Mutational analysis of a minibinder against Streptococcus accessory Sec system protein Asp3

Target Asp3 sequence (possibly a single domain): MTRQLLKKIEWQDVRSGSTYLYGSLLRIEEDGQAILDNERMAPGKPLANFLSRTNYQGNRFSPILPILEAGQTYDVVANLETIPENRYYIQIDFFNRQNETIQSKIFRVGEERFVCPEDTFSYQLTVRSAGCSRLTYRNVTLYHVTQEASEEISLPSASYQKENLPEELDFIRDLIHLEQ

Starting 65-residue binder: DNEREKKILDYFKKVIKTGKDQGKSIMEIVDLFFAALSKFDDAGLMNYKMIDEAMEILEEYLDEQ

Predicted structure:
């Protein structure tokens, strides 16, 4: 299994989306991490919400989450901490074109693997409190998980390469034409 | 107090069952569940063990969907 970075969502990206700040003291550290202090962030309260699509006409709310391919496997990694320790949840909700929820998942650990459901049109990711007084947010990162390439079998057909095609410069020529 | 804790956890099971019986969507049930969870915590009726047990109830429901 290999995984490729899709997107790292840092605090500055969170400010462009929905964030639960009511009653919280927010401090941004020099390294960019955010510290939210609140006497109690009640369990179930959303602390951060990220969308894959915006319904806003003005383009001021670019989608934060990357586009996923249905049927593919992804990892979500939450690089955040709470006081008391481990008092948060990650929720992912998947929607079809009619904006109906087709699947929801909740994860209790800092890292989880999921499969993007068939018929997914959009999705959202929510960081929720499990009862905490401090959140230290560094990032939430999404990866695409792929199987390693199949064993390379050197069959005759795999070796009939393009050296008999003088036009192997075709894509370079196309680029030259476009730039001209 | 164990009896009170059981009654509260049974309430969370009822939130899910009632929502299913009424034909509510997954997100409607999740939203109701979390609203109840926050309310009970604000009232001082939850401890961390109960919060985690309630969340297990919700997770089981979502896994069945």

None of these binders was made or assayed; all structures and effects on binding are predictions.

(1) The E60→D mutant was expected to bind about as well as the starting design, which remained the reference. Neither side chain at this position in binder helix 3 made steady contact with the target. Elsewhere, binder D52 gained a backbone hydrogen bond and binder E59 a salt bridge, both with target R108, while binder S38 lost its hydrogen bond to the backbone of target P43.

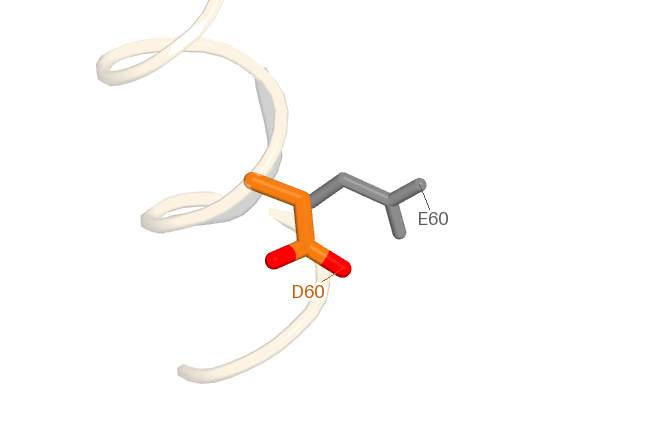
E60→D, with no target residue near enough to draw; close-ups show the old side chain in gray, the new in orange and target residues in blue. Dashes in these pictures mark polar contacts in a single prediction; the description keeps to bonds found in a majority of the models.

(2) M27→I, in helix 2, was predicted to be roughly neutral for binding and was not retained. Methionine had packed against target D93 and T101, whereas isoleucine lay against D93 and F95. The branched side chain apparently traded one contact for another of similar value.

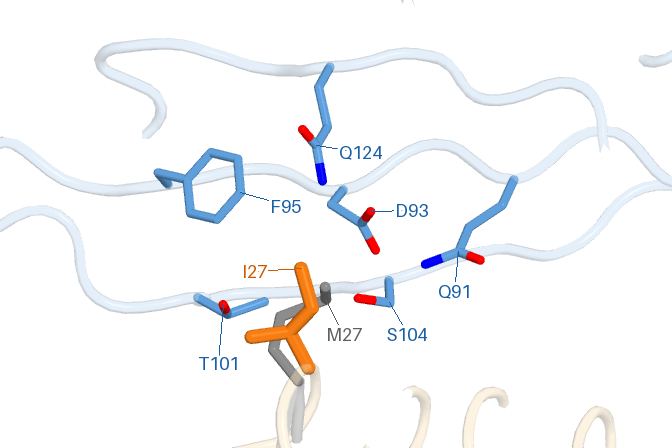
M27→I with target Q91, D93, F95, T101, S104 and Q124.

(3) With E59→D, in helix 3, the predicted binding fell far below that of the reference. Glutamate had packed against target I106 and R108, and the mutant could not be placed reliably on the target. Aspartate keeps the charge but is one methylene shorter and less favorable in a helix, so length or helix stability probably mattered here.

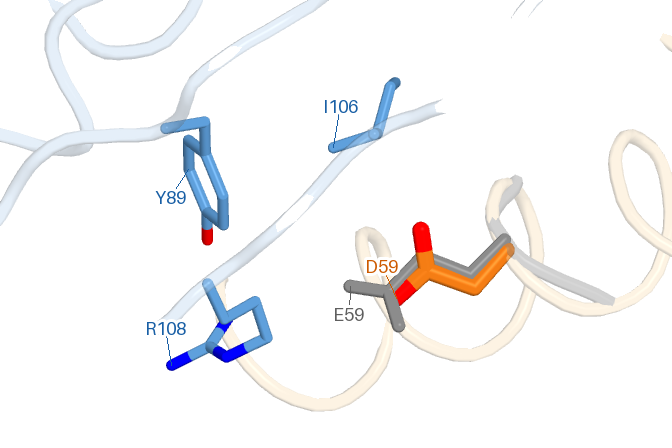
E59→D overlaid on the reference pose, with target Y89, I106 and R108.

(4) Under I51→N and L58→F, both in helix 3, the modelled interface became much weaker, and no dependable binding mode emerged. Binder I51 had rested on target P43, and L58 on target I106. Asparagine may have brought a polar amide into a nonpolar contact, or phenylalanine may have crowded it, but the effects could not be separated.

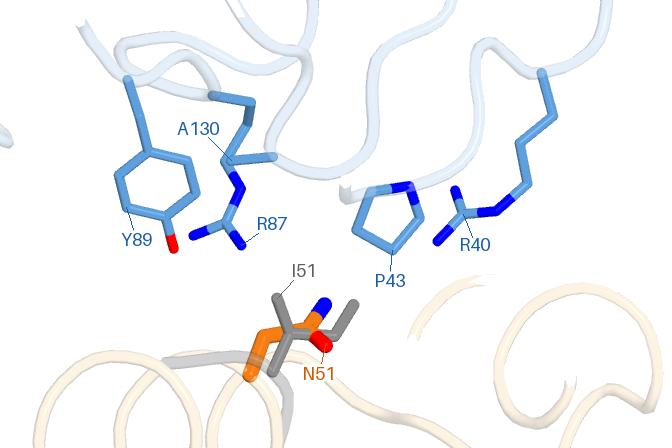
I51→N overlaid on the reference pose, with target R40, P43, R87, Y89 and A130.

(5) The L37→A, Y48→F, L62→D mutant was expected to bind far less tightly than the reference. Its placement was uncertain. In helix 2, L37 had packed on target P43. In helix 3, L62 had covered target S104 and I106, while Y48 had lain against target P84, R87 and G131 and hydrogen-bonded to R40 and the G131 backbone. Reduced packing, the missing tyrosine hydroxyl and a charge beside I106 were all plausible causes.

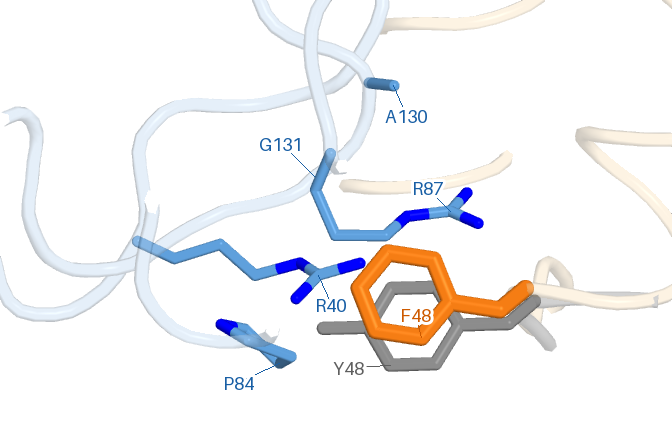
Y48→F overlaid on the reference pose, with target R40, P84, R87, A130 and G131.

(6) V30→W, D52→I and E59→Q together amounted to a large predicted loss for binding, leaving no well-defined complex. V30, in helix 2, had only grazed target Q91, but tryptophan needs much more room. Binder D52 had formed salt bridges with target R87 and R108, and E59 had packed on I106 and R108. Removing both acids beside these arginines may have been costly, although no mutation was isolated.

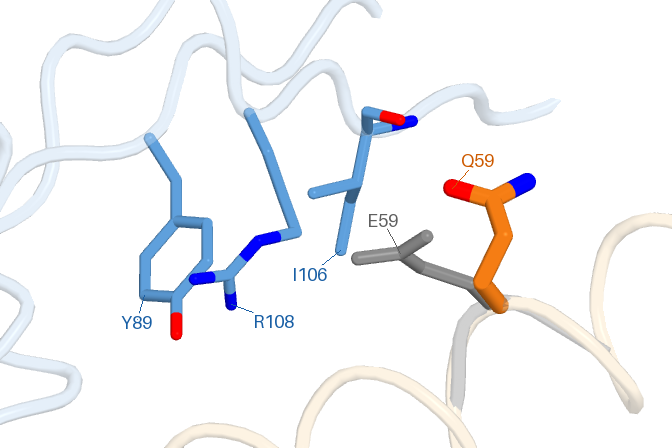
E59→Q overlaid on the reference pose, with target Y89, I106 and R108.

(7) With M27→T and E56→D, the binder ranked above the reference in predicted binding and replaced it. Threonine exchanged methionine's packing for a hydrogen bond to target T101. In helix 3, D56 formed a salt bridge with target R108 where E56 had made no steady contact, while binder D52 lost its own bridge to that arginine. Binder D31 also paired with target R128, F34 packed on target Y89, and S38 added a backbone-to-backbone hydrogen bond with target P43. Either mutation, or both, could have produced the gain.

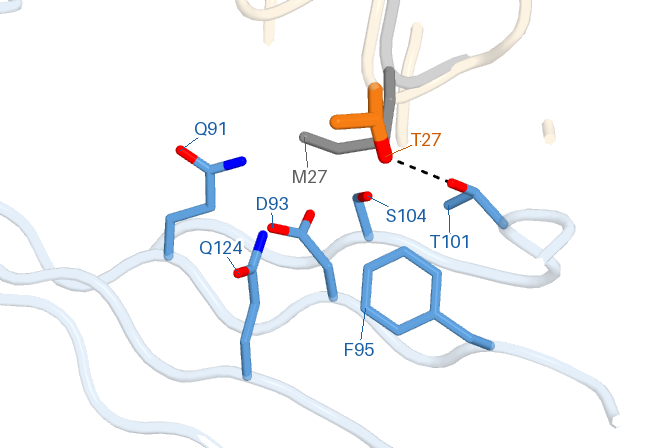
M27→T with target Q91, D93, F95, T101, S104 and Q124.

(8) Under D41→E and E59→D, the computed interface became much weaker, and the reference was kept. The binder adopted a different pose. In helix 2, D41 had formed a salt bridge with target R40 and packed on P43, whereas E41 had no lasting partner. Binder D59 still paired with target R108, as E59 did in the reference. Preserving both charges was thus insufficient, and E59→D had already fared poorly alone.

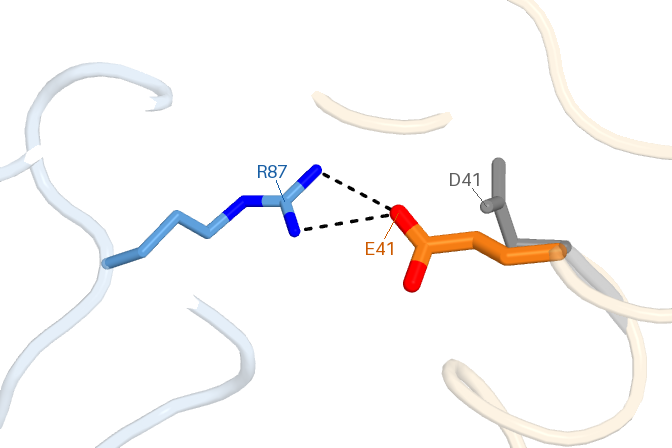
D41→E with the previous binder overlaid on the new pose, and target R87.

(9) The S38→D, L62→V mutant was predicted to bind less tightly than the reference. In helix 2, S38 had hydrogen-bonded to the backbone of target P43, but aspartate merely brushed target A42 and P43. Valine kept leucine's contacts with target S104 and I106 and added K105. Binder F34 and M55 lost their packing on target I106, while E59 gained it. Lost hydrogen bonding and looser packing could each have contributed.

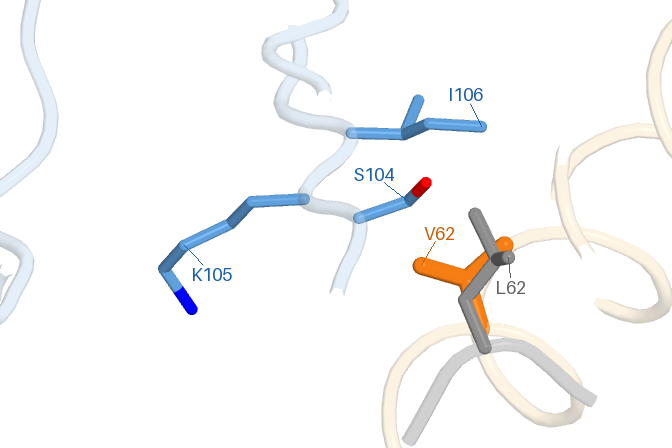
L62→V with target S104, K105 and I106.

(10) L37→Y with D56→E was a large loss for predicted binding, and the mutant found no convincing pose. Binder L37 had packed on target P43, and D56 had paired with target R108. Because glutamate at position 56 had been tolerated in the starting design, the bulky tyrosine beside P43 was the likelier cause, though it was not tested alone.

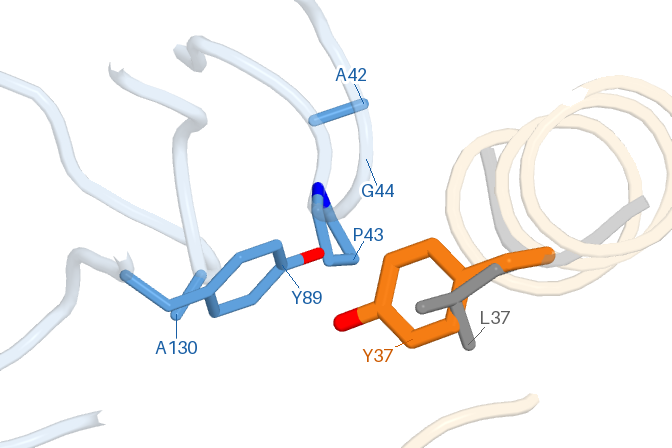
L37→Y overlaid on the reference pose, with target A42, P43, G44, Y89 and A130.

(11) With L37→F, S38→E and L62→V, the binder ranked far below the reference in predicted binding. No reliable complex was obtained. Binder L37 and S38 had held target P43 through packing and hydrogen bonds, respectively, and L62 had lain on target S104 and I106. Since V62 had allowed a defined pose in mutant 9, the larger side chains facing the P43 loop were the more probable problem.

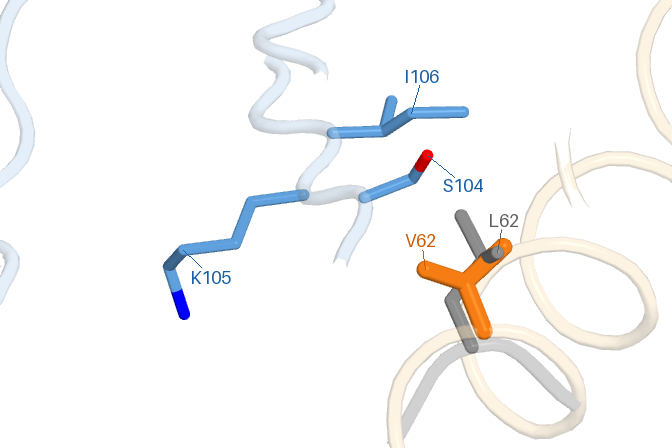
L62→V overlaid on the reference pose, with target S104, K105 and I106.

(12) Under K14→E, the modelled interface became stronger, and this mutant became the reference. Neither residue at this helix 1 position contacted the target steadily, yet binder T27 now packed on target D93, F95 and T101. The added negative charge may have suited the arginine-rich site or subtly adjusted the helices, but no direct contact at position 14 explained the gain.

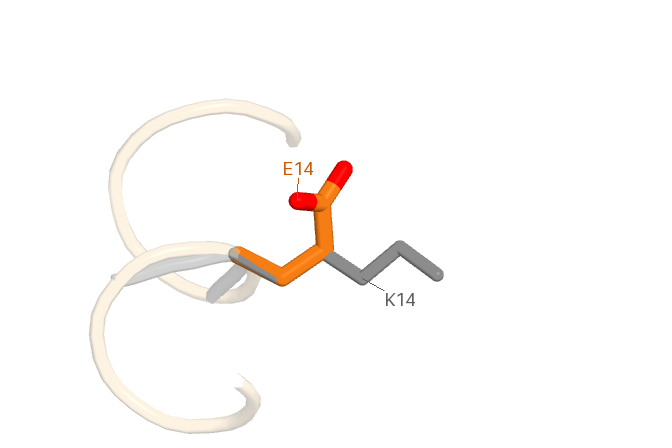
K14→E, with no target residue near enough to draw.

(13) The V30→E, I51→P mutant was expected to bind far more weakly than the reference. Its position on the target was unresolved. Binder V30 had lightly touched target Q91 and I106, and I51 had packed on target P43. Proline lacks a backbone amide hydrogen and may have distorted helix 3, while glutamate may have been partly buried without a compensating charge.

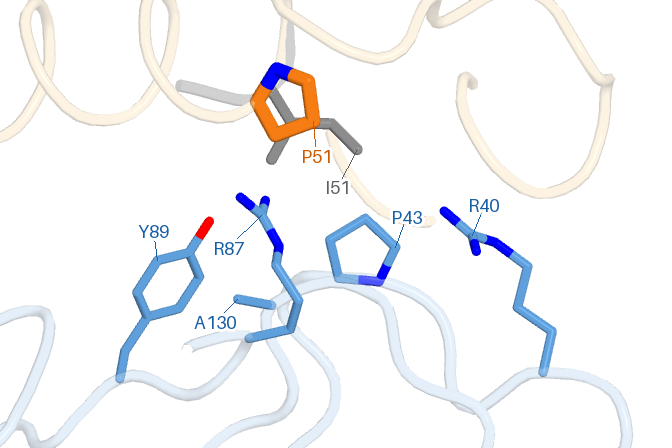
I51→P overlaid on the reference pose, with target R40, P43, R87, Y89 and A130.

(14) A43→M, in binder helix 2, made little difference to predicted binding and was not carried forward. Neither alanine nor methionine engaged the target steadily, so the extra nonpolar surface apparently went unused.

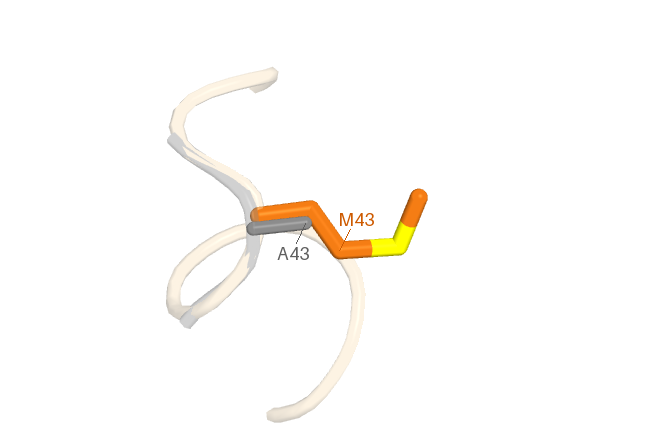
A43→M, with no target residue near enough to draw.

(15) With D41→S, the binder fell far below the reference in predicted binding. Serine kept the packing on target P43 but could not form aspartate's salt bridge with R40. Farther along helix 2, binder T27 also lost its packing on target D93, F95 and T101. This single mutation suggested that the charge pair with R40 helped seat the whole helix.

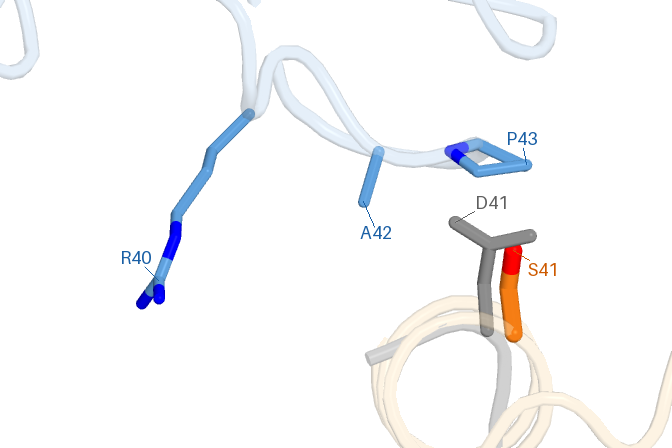
D41→S with target R40, A42 and P43.

(16) Under S25→V, D41→E and Y48→E, the predicted interface became much weaker, with no trustworthy pose. S25, in a binder loop, had made only marginal contact with target T101. Binder D41 and Y48 had both engaged target R40, and Y48 had also fitted against P84, R87 and G131. Glutamates might seem suited to these arginines, but probably reproduced neither the aspartate's geometry nor the tyrosine's ring packing. Individual contributions remained unknown.

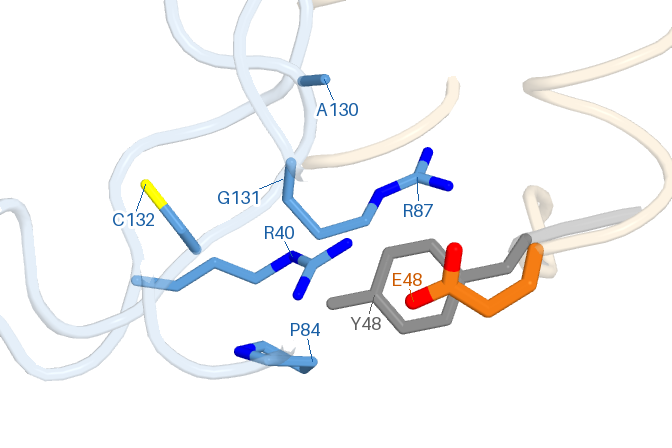
Y48→E overlaid on the reference pose, with target R40, P84, R87, A130, G131 and C132.

(17) The V30→I, D42→N, M50→L mutant was expected to bind more tightly than the reference and took its place. Isoleucine, one carbon larger than valine, packed on target Q91 where valine had only grazed it. Binder position 42, in helix 2, still just brushed target A42, and position 50, in helix 3, remained without steady contact. Binder M55 lost its packing on target I106, as did L62 on target S104. Better filling beside Q91 was a plausible explanation, but V30→I was not isolated.

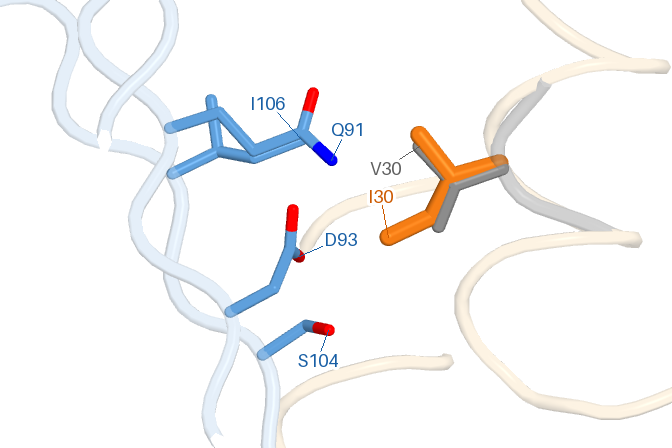
V30→I with target Q91, D93, S104 and I106.

(18) F34→Y, in helix 2, was a large predicted loss for binding and was not retained. Phenylalanine had been enclosed by target G44, Y89, I106 and R128, whereas the mutant could not be docked with confidence. As only a hydroxyl was added, the pocket probably lacked either room for it or a suitable hydrogen-bonding partner.

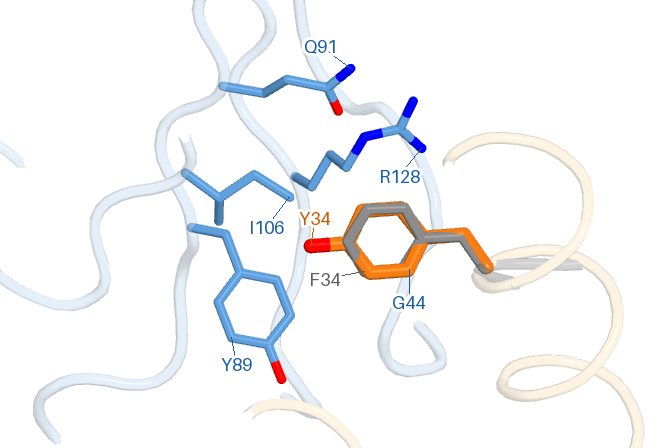
F34→Y overlaid on the reference pose, with target G44, Y89, Q91, I106 and R128.

The best design was mutant 17, which carried K14→E, M27→T, V30→I, D42→N, M50→L and E56→D. It ranked far above the starting design in predicted binding, and its interface was modelled with confidence.

Final binder sequence: DNEREKKILDYFKEVIKTGKDQGKSITEIIDLFFAALSKFDNAGLMNYKLIDEAMDILEEYLDEQ

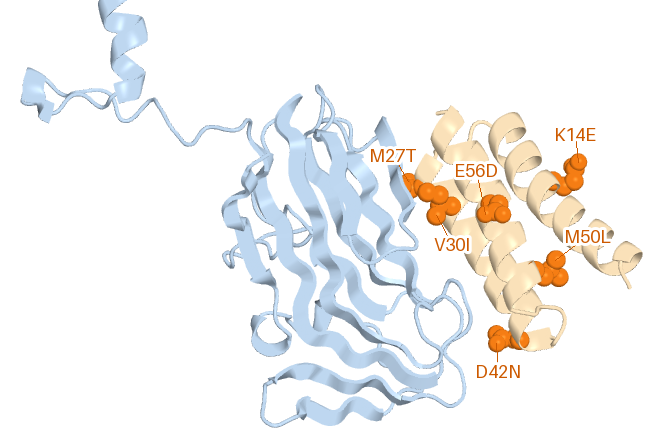
The final complex, with the target in pale blue, the binder in pale orange and side chains that differ from the start as orange spheres.

Overall, the predictions favored a binder presenting a closely fitted nonpolar surface from helices 2 and 3. Binder F34 sat among target G44, Y89, I106 and R128, with L37 and I51 on target P43, M55 on Y89 and R108, and L58 and L62 on I106. Medium-sized aliphatic residues suited binder positions 26 and 30, facing target T101 and Q91. Hydroxyl-bearing residues supplied polar contacts: binder T27 to target T101, S38 to the P43 backbone, and Y48 to R40 and the G131 backbone.

Around this surface, the models favored acids matched to the target's arginines: binder D41 with R40, D52 with R87, D31 with R128, and D56 and E59 with R108. Glutamate was also preferred to lysine at binder position 14, away from the interface. The clearest changes to avoid, each tested alone, were adding a hydroxyl to F34, replacing D41 with serine and shortening E59. Combined mutants argued less directly against aromatics at binder positions 30, 37 and 58, acids at 38, 48 and 62, and asparagine or proline at 51.